Side-chain chemistry of a minibinder for a PadR transcription regulator

The site on this target, a PadR N-terminal domain-containing transcription regulator, poses a mixed chemical problem. Aromatic rings lie beside glycines, which leave the backbone exposed, and among positively charged lysine and arginine side chains. A binder must cover the nonpolar surface while compensating any polar groups it takes out of water. All structures and binding effects described here are computed predictions, not experimental findings.

Target sequence: MPRSRKAREDRQSQWLKGVLDLAVLAALSREKSAYGYTLMASLAESGLDGIKGGTIYPLLSRLEDDGLVKSEWVTGDAGPPRKYFWLTPAGRAELAAGRDGWRAFSSTMTTALEG

Starting 94-residue minibinder: SNFLNLTEEEEAREYDFYDLMEYYGEKDEELKKIAKEFFGIADDEDEESLKKKLKLAKKFYKIFLEIFGDDGEVSEDTFEIFEEFIELIEKILQ

The predicted pose of the binder on its target:
Amino acid sequence: MPRSRKAREDRQSQWLKGVLDLAVLAALSREKSAYGYTLMASLAESGLDGIKGGTIYPLLSRLEDDGLVKSEWVTGDAGPPRKYFWLTPAGRAELAAGRDGWRAFSSTMTTALEG
Amino acid sequence: SNFLNLTEEEEAREYDFYDLMEYYGEKDEELKKIAKEFFGIADDEDEESLKKKLKLAKKFYKIFLEIFGDDGEVSEDTFEIFEEFIELIEKILQ
């Protein structure tokens, strides 16, 4: 593999770490509620492939601690327990603010990189 | 990137396994510590990370069996999910 491709992939991974919480909030907004696999699938549909439970579950825990999402265990006679997540009103407000902030930041960066 | 070349079914089972670690980690402090360590391993494709995950998954399942193995409320799917995940990682590391 060319060295420049790996460097670009590493850079994009670092950028994603700074905004993955917004991506997760957005996915939950689209899905009404979700568990880990369906959340990963929703992120992949947005082009954010390869995000695994080792990343997603700690992130969801932090979002719940911050009051931005809520969760509930769903258990049944026929299957394993599953944890479902959904946005709180604070989470929807954070997503809206995050969208505005991203719009401004991406515009600034585009100008800077083209200048 | 994590487990290369997983089928959709294998990927879904991986998330079932993650839910089991979180669920039973809420019920026992030693299981909680193991789950926290497991989720702290980077999601890399490298052999070293997979070996660490395998060791922790086996340790988790062993303690799980000691505490819950005779609990009639634990579904057969639960045991299958633990065993299938461990076998999957062993196959990848083969």

Each round makes substitutions in the template, the best binder so far.

Round 1. What S1Q, Y23M and D43T do to predicted binding is essentially nothing. Binder position 1 has no stable contact either way. M23 keeps the tyrosine's contacts with target W73 and P81 but not T75, while T43 still touches target K52 but gives up G54 and the hydrogen bonds to T55. Binder E22 also loses its salt bridge. New packing, of binder D16 against target P80 and binder F39 against target P58, may offset these losses. The starting design remains the template.

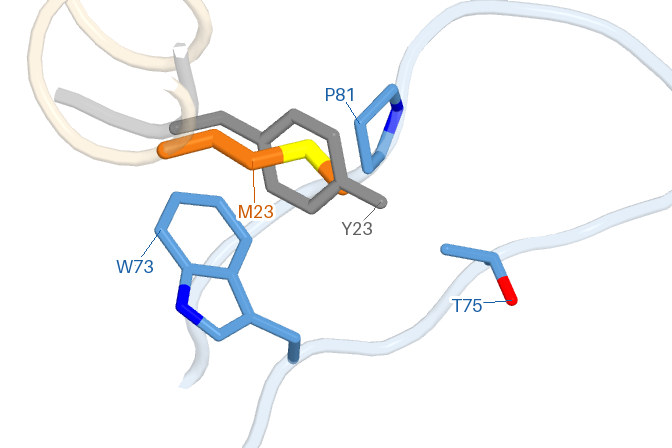
Y23M beside target W73, T75 and P81, with the old side chain gray, the new one orange and target residues blue. The close-ups each come from a single predicted structure, whose polar contacts are dashed; a bond that most other predictions lack is treated as absent in the text.

Round 2. With L20D, E22I and Y23V, the binder is predicted to rank far below the template. In the template, L20 and Y23 cover target P81, and E22 lies against target W73 while pairing with K83. The variant has no reliable placement, so any explanation is an inference: it puts charge at a nonpolar contact, removes a salt-bridging acid and shrinks a broad ring.

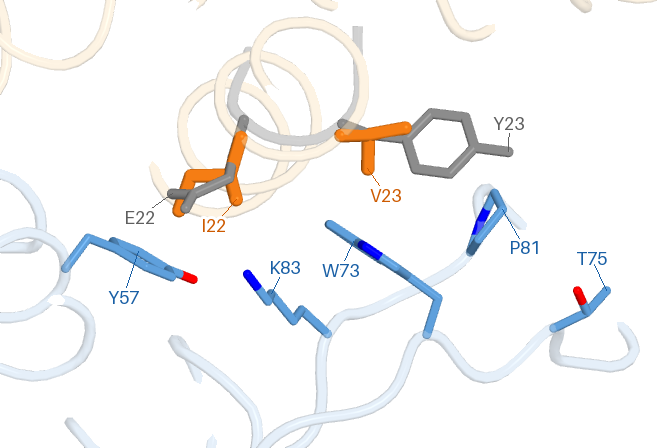
E22I and Y23V near target W73, T75, P81 and K83.

Round 3. Against the target, the Y15R/D16E variant is expected to perform worse than the template. Binder Y15, on helix 1, sits among target G36, Y37, M40, G53 and Y57, and binder D16 pairs with target R82. The new contacts are uncertain. Arginine may be costly to bury in this uncharged pocket, and the longer glutamate may misplace the negative charge.

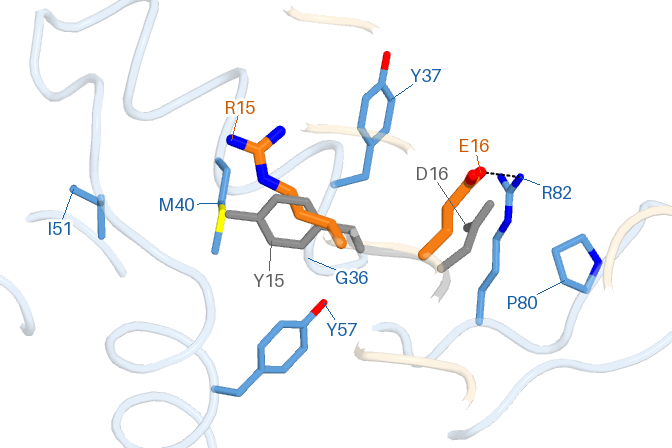
Y15R and D16E among target Y37, M40, Y57 and R82.

Round 4. The computed affinity of the L20F/E26W variant comes out far behind the template's. Binder L20 rests on target P81, while binder E26 hydrogen-bonds to target W73 and forms a salt bridge with K83. No dependable bound arrangement emerges. The larger rings may crowd this edge of the site, and tryptophan cannot replace the lost charge.

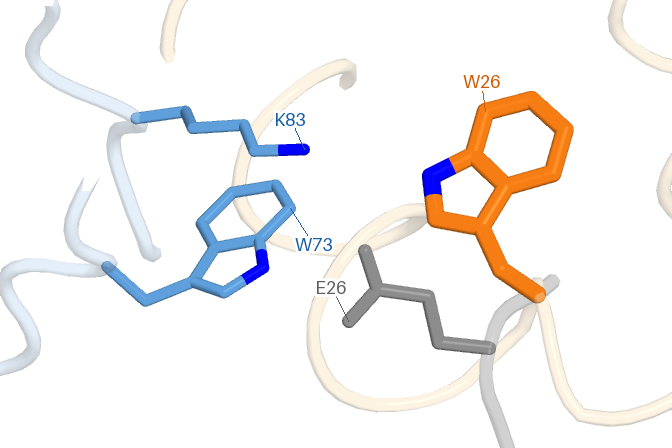
E26W, overlaid on the template's pose, beside target W73 and K83.

Round 5. For E22S with D43N, the prediction against the template reads much worse. Binder E22 pairs with target K83, and D43, in a binder loop, hydrogen-bonds to target T55 beside K52. The variant cannot be placed with confidence. Both substitutions remove negative charge near a target lysine, a plausible cost, although round 1 shows that position 43 can be neutral in some combinations.

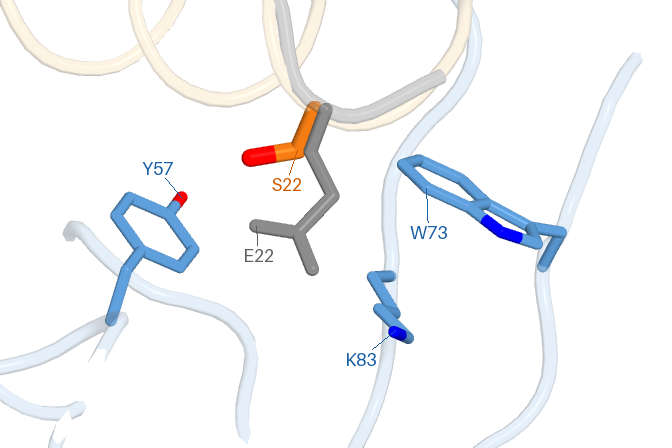
E22S, overlaid on the template's pose, near target Y57, W73 and K83.

Round 6. What D16I and D19I do to modelled binding is reduce it sharply. Binder D16 forms a salt bridge with target R82, and binder D19 hydrogen-bonds to target Y57 while touching W73 and R82. Isoleucine supplies neither charge nor a side-chain hydrogen bond. This probably explains the loss, though the variant's own contacts are unresolved.

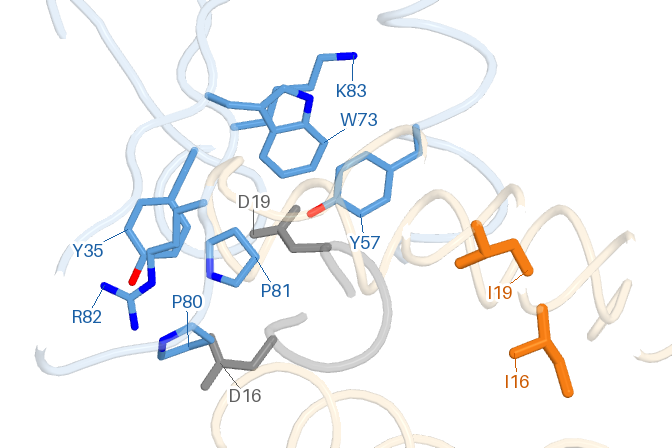
D16I and D19I, overlaid on the template's pose, near target Y57, W73, R82 and K83.

Round 7. With Y23E and F39H, the binder is predicted to rank below the template. E23 still reaches target W73 and P81 but loses T75. On binder helix 2, H39 meets target G54 and P58, where phenylalanine met Y57. Binder L20 also leaves target P81. Although binder D19 gains a salt bridge with target R82, the more polar replacements seem to cover the target's rings less well.

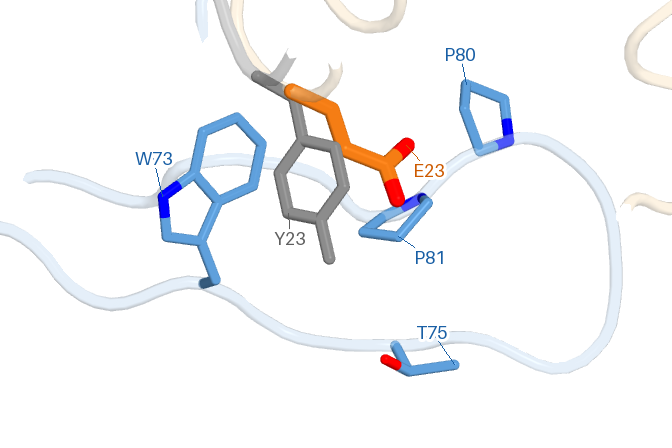
Y23E beside target W73, T75, P80 and P81.

Round 8. The Y15Q/Y23V variant is expected to perform far worse against the target than the template. The binder loses both the ring beside target M40 and Y57 and the ring spanning target W73, T75 and P81. Reduced nonpolar coverage is a reasonable inference, but there is no trustworthy model of the complex to check it.

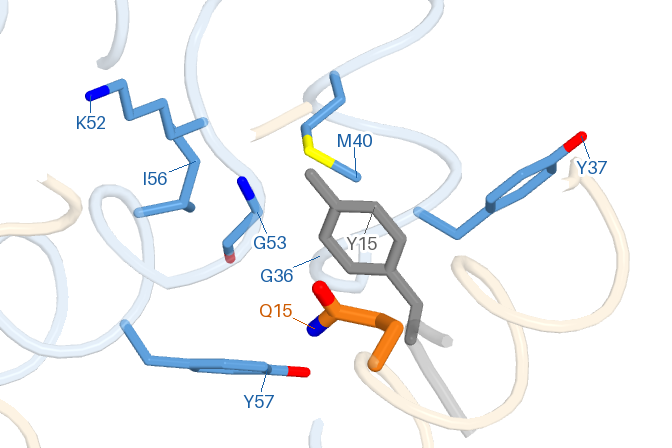
Y15Q among target Y37, M40, G53 and Y57.

Round 9. The predicted affinity of the E8P/Y15M variant comes out ahead of the template's. Binder E8 only grazes target Y37, and P8 makes no lasting contact. M15 lies against target G36, G53 and Y57, giving up tyrosine's packing with Y37 and M40 and its hydrogen bonds to the target backbone. Binder E22 gains a hydrogen bond to target Y57, while binder E26 leaves target W73. Flexible methionine may let the helix seat better, though the proline could also contribute. This variant becomes the template.

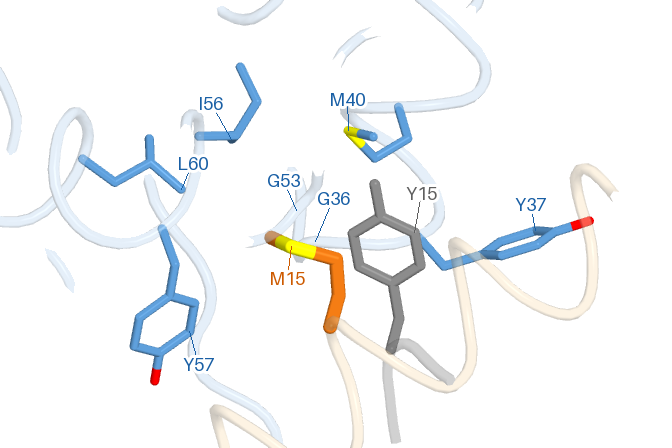
Y15M among target G36, M40, G53, I56 and Y57.

Round 10. For P8F with M15L, the prediction against the template reads about equal. Unlike the proline, binder F8 reaches target Y37, M40 and A41. L15 keeps methionine's contacts and adds target M40. The pocket appears to accept another aliphatic side chain, but the added contact brings no evident gain, and the template keeps P8 and M15.

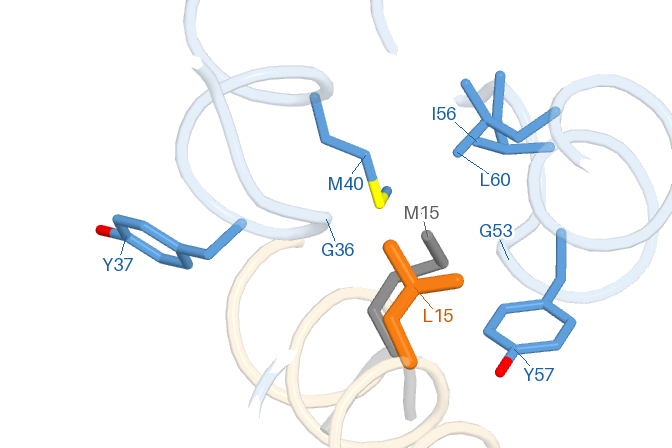
M15L among target G36, M40, G53 and Y57.

Round 11. What D28N and F38L do to computed binding is reduce it. Neither binder position, 28 in a loop or 38 on helix 2, holds a contact with the target before or after. Elsewhere, binder M15 gains target M40 and binder A42 gains target G54. The contacts do not explain the decline, which might arise within the binder's own fold.

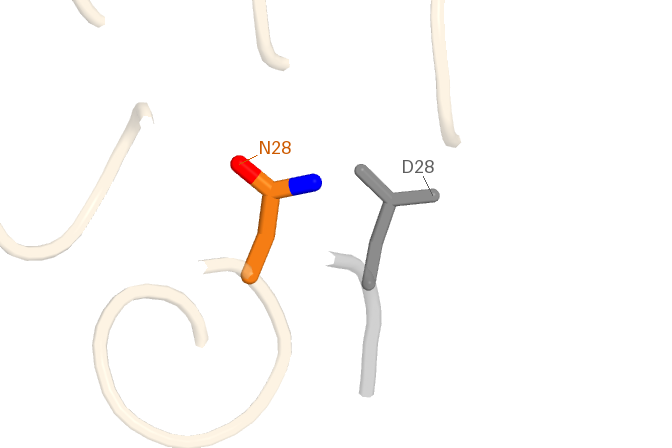
D28N, with no target residue close enough to be drawn.

Round 12. With D16W and Y24T, the binder is predicted to rank far below the template. W16 lies against target P80 and R82 but cannot form aspartate's salt bridge, and T24 loses tyrosine's contact with target P81. Binder D19 also loses a hydrogen bond to the backbone of target K83. As in round 6, nonpolar bulk seems a poor exchange for charge opposite the arginine.

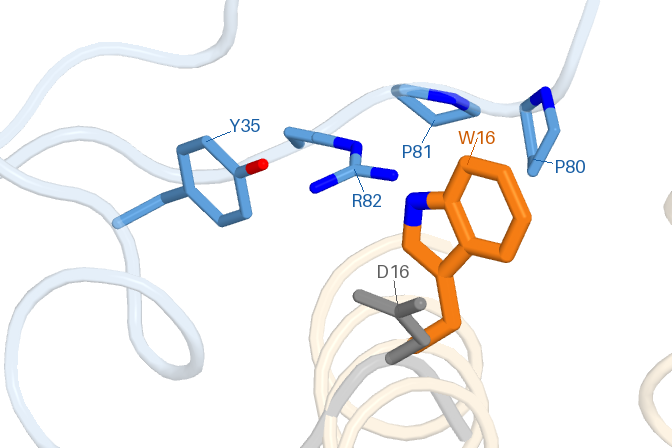
D16W beside target Y35, P80, P81 and R82.

Round 13. Against the target, the D43E/I81L variant is expected to perform better than the template. E43 keeps a hydrogen bond to target T55 but leaves G54, and L81, on binder helix 4, touches target P80 as isoleucine does. Binder F39 loses target Y57. The gain may arise farther away, where binder P8 now meets target D49 and binder E9 hydrogen-bonds to target Y37. Both substitutions pass into the template.

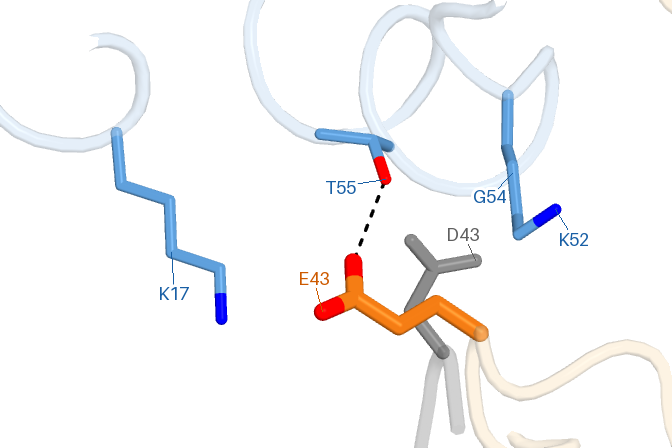
D43E near target K17, K52, G54 and T55.

Round 14. The modelled affinity of the E14D/Y18V variant comes out far behind the template's. Either acid at binder position 14 only brushes target G53 and G54. V18 keeps target Y57 but loses tyrosine's contact with G54, and binder M15 leaves target G53. New polar contacts to target K52 and G54 do not compensate. Short, branched valine probably covers the glycines poorly, and both new residues are modest helix formers.

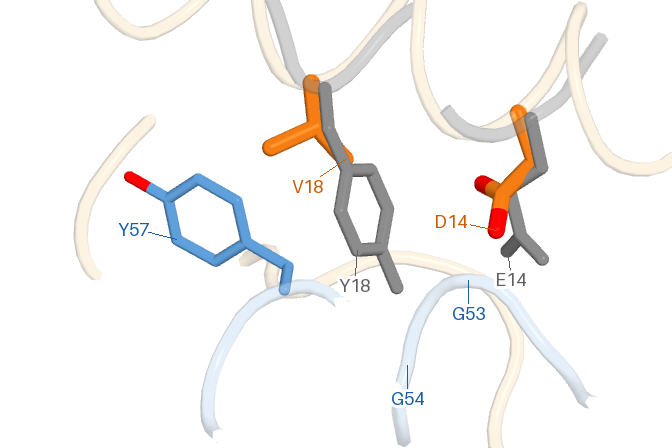
Y18V and E14D beside target G53, G54 and Y57.

Round 15. For R13N, E43R and D77I together, the prediction against the template reads much worse. Binder N13 loses arginine's faint contact with target Y37, R43 loses the hydrogen bond to target T55, and I77 settles against target P80, which aspartate only skims. Binder P8 and E9 also lose their partners. Arginine at position 43 may be repelled by nearby target lysines, though its effect is not isolated.

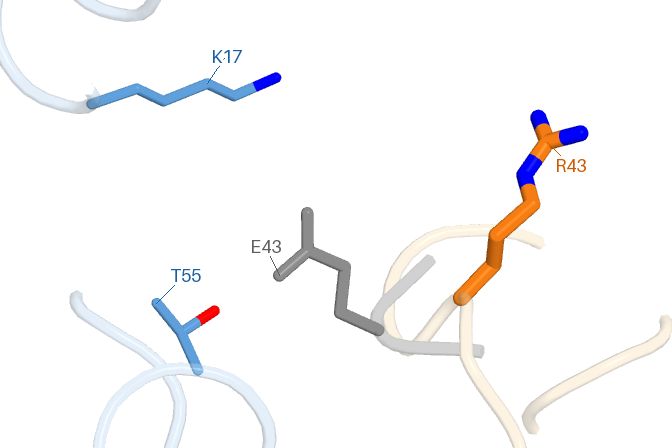
E43R near target K17 and T55.

Round 16. What E14S, E43D and L81I do to predicted binding is improve it. Binder D43 adds packing with target K52 and G54 and a hydrogen bond to the T55 backbone, I81 keeps target P80, and binder D19 and F39 gain contact with target Y57. Positions 43 and 81 simply revert, so only E14S separates this variant from the round 9 template. That indirectly favors serine, although its marginal contact with target G53 does not show why. This variant becomes the template.

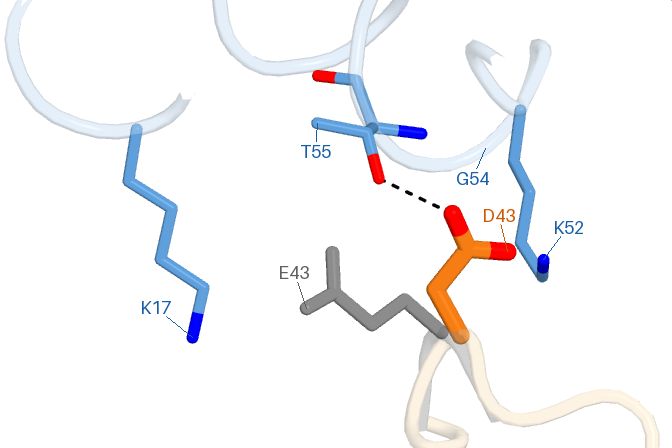
E43D near target K17, K52, G54 and T55.

Round 17. With M15Y and Y18F, the binder is predicted to rank far below the template. Y15 gains target Y37 and a hydrogen bond to the G53 backbone but loses methionine's contact with I56. F18 keeps target G53 and Y57 but loses G54, and binder P8 and E9 disengage. In agreement with round 9, a rigid ring at position 15 may seat the helix less well, but the missing hydroxyl at 18 could also matter.

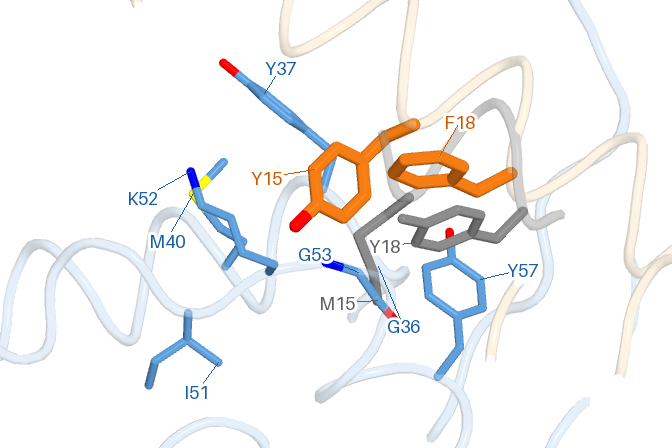
M15Y and Y18F among target Y37, M40, G53 and Y57.

The best design is the round 16 variant. It differs from the start by E8P, E14S and Y15M and is predicted to bind far better.

Final sequence: SNFLNLTPEEEARSMDFYDLMEYYGEKDEELKKIAKEFFGIADDEDEESLKKKLKLAKKFYKIFLEIFGDDGEVSEDTFEIFEEFIELIEKILQ

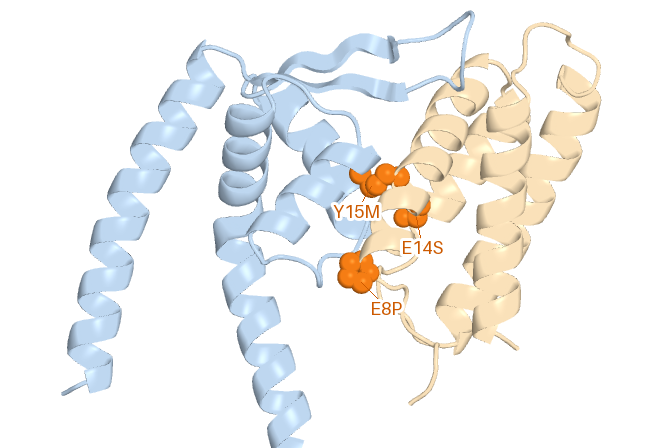
The final complex, with the target pale blue, the binder pale orange and the side chains that differ from the start as orange spheres.

For this target, the predictions favor an interface carried by binder helix 1, although the grouped substitutions make each positional preference an inference. They favor methionine, or possibly leucine, at position 15, in the pocket of target G36, M40, G53, I56 and Y57, with tyrosine at 18 covering the adjacent glycines. Leucine at 20 suits target P81, and tyrosine, or perhaps methionine, at 23 spans target W73 and P81.

Around this packing, the predictions favor acids: binder D16 opposite target R82, binder D19 and E22 engaging target Y57 and K83, and aspartate or glutamate at binder position 43 hydrogen-bonding to target T55. They disfavor variants that replace the helix 1 acids with nonpolar bulk, place arginine at 15 or 43, or shrink the tyrosines at 18 and 23 to valine.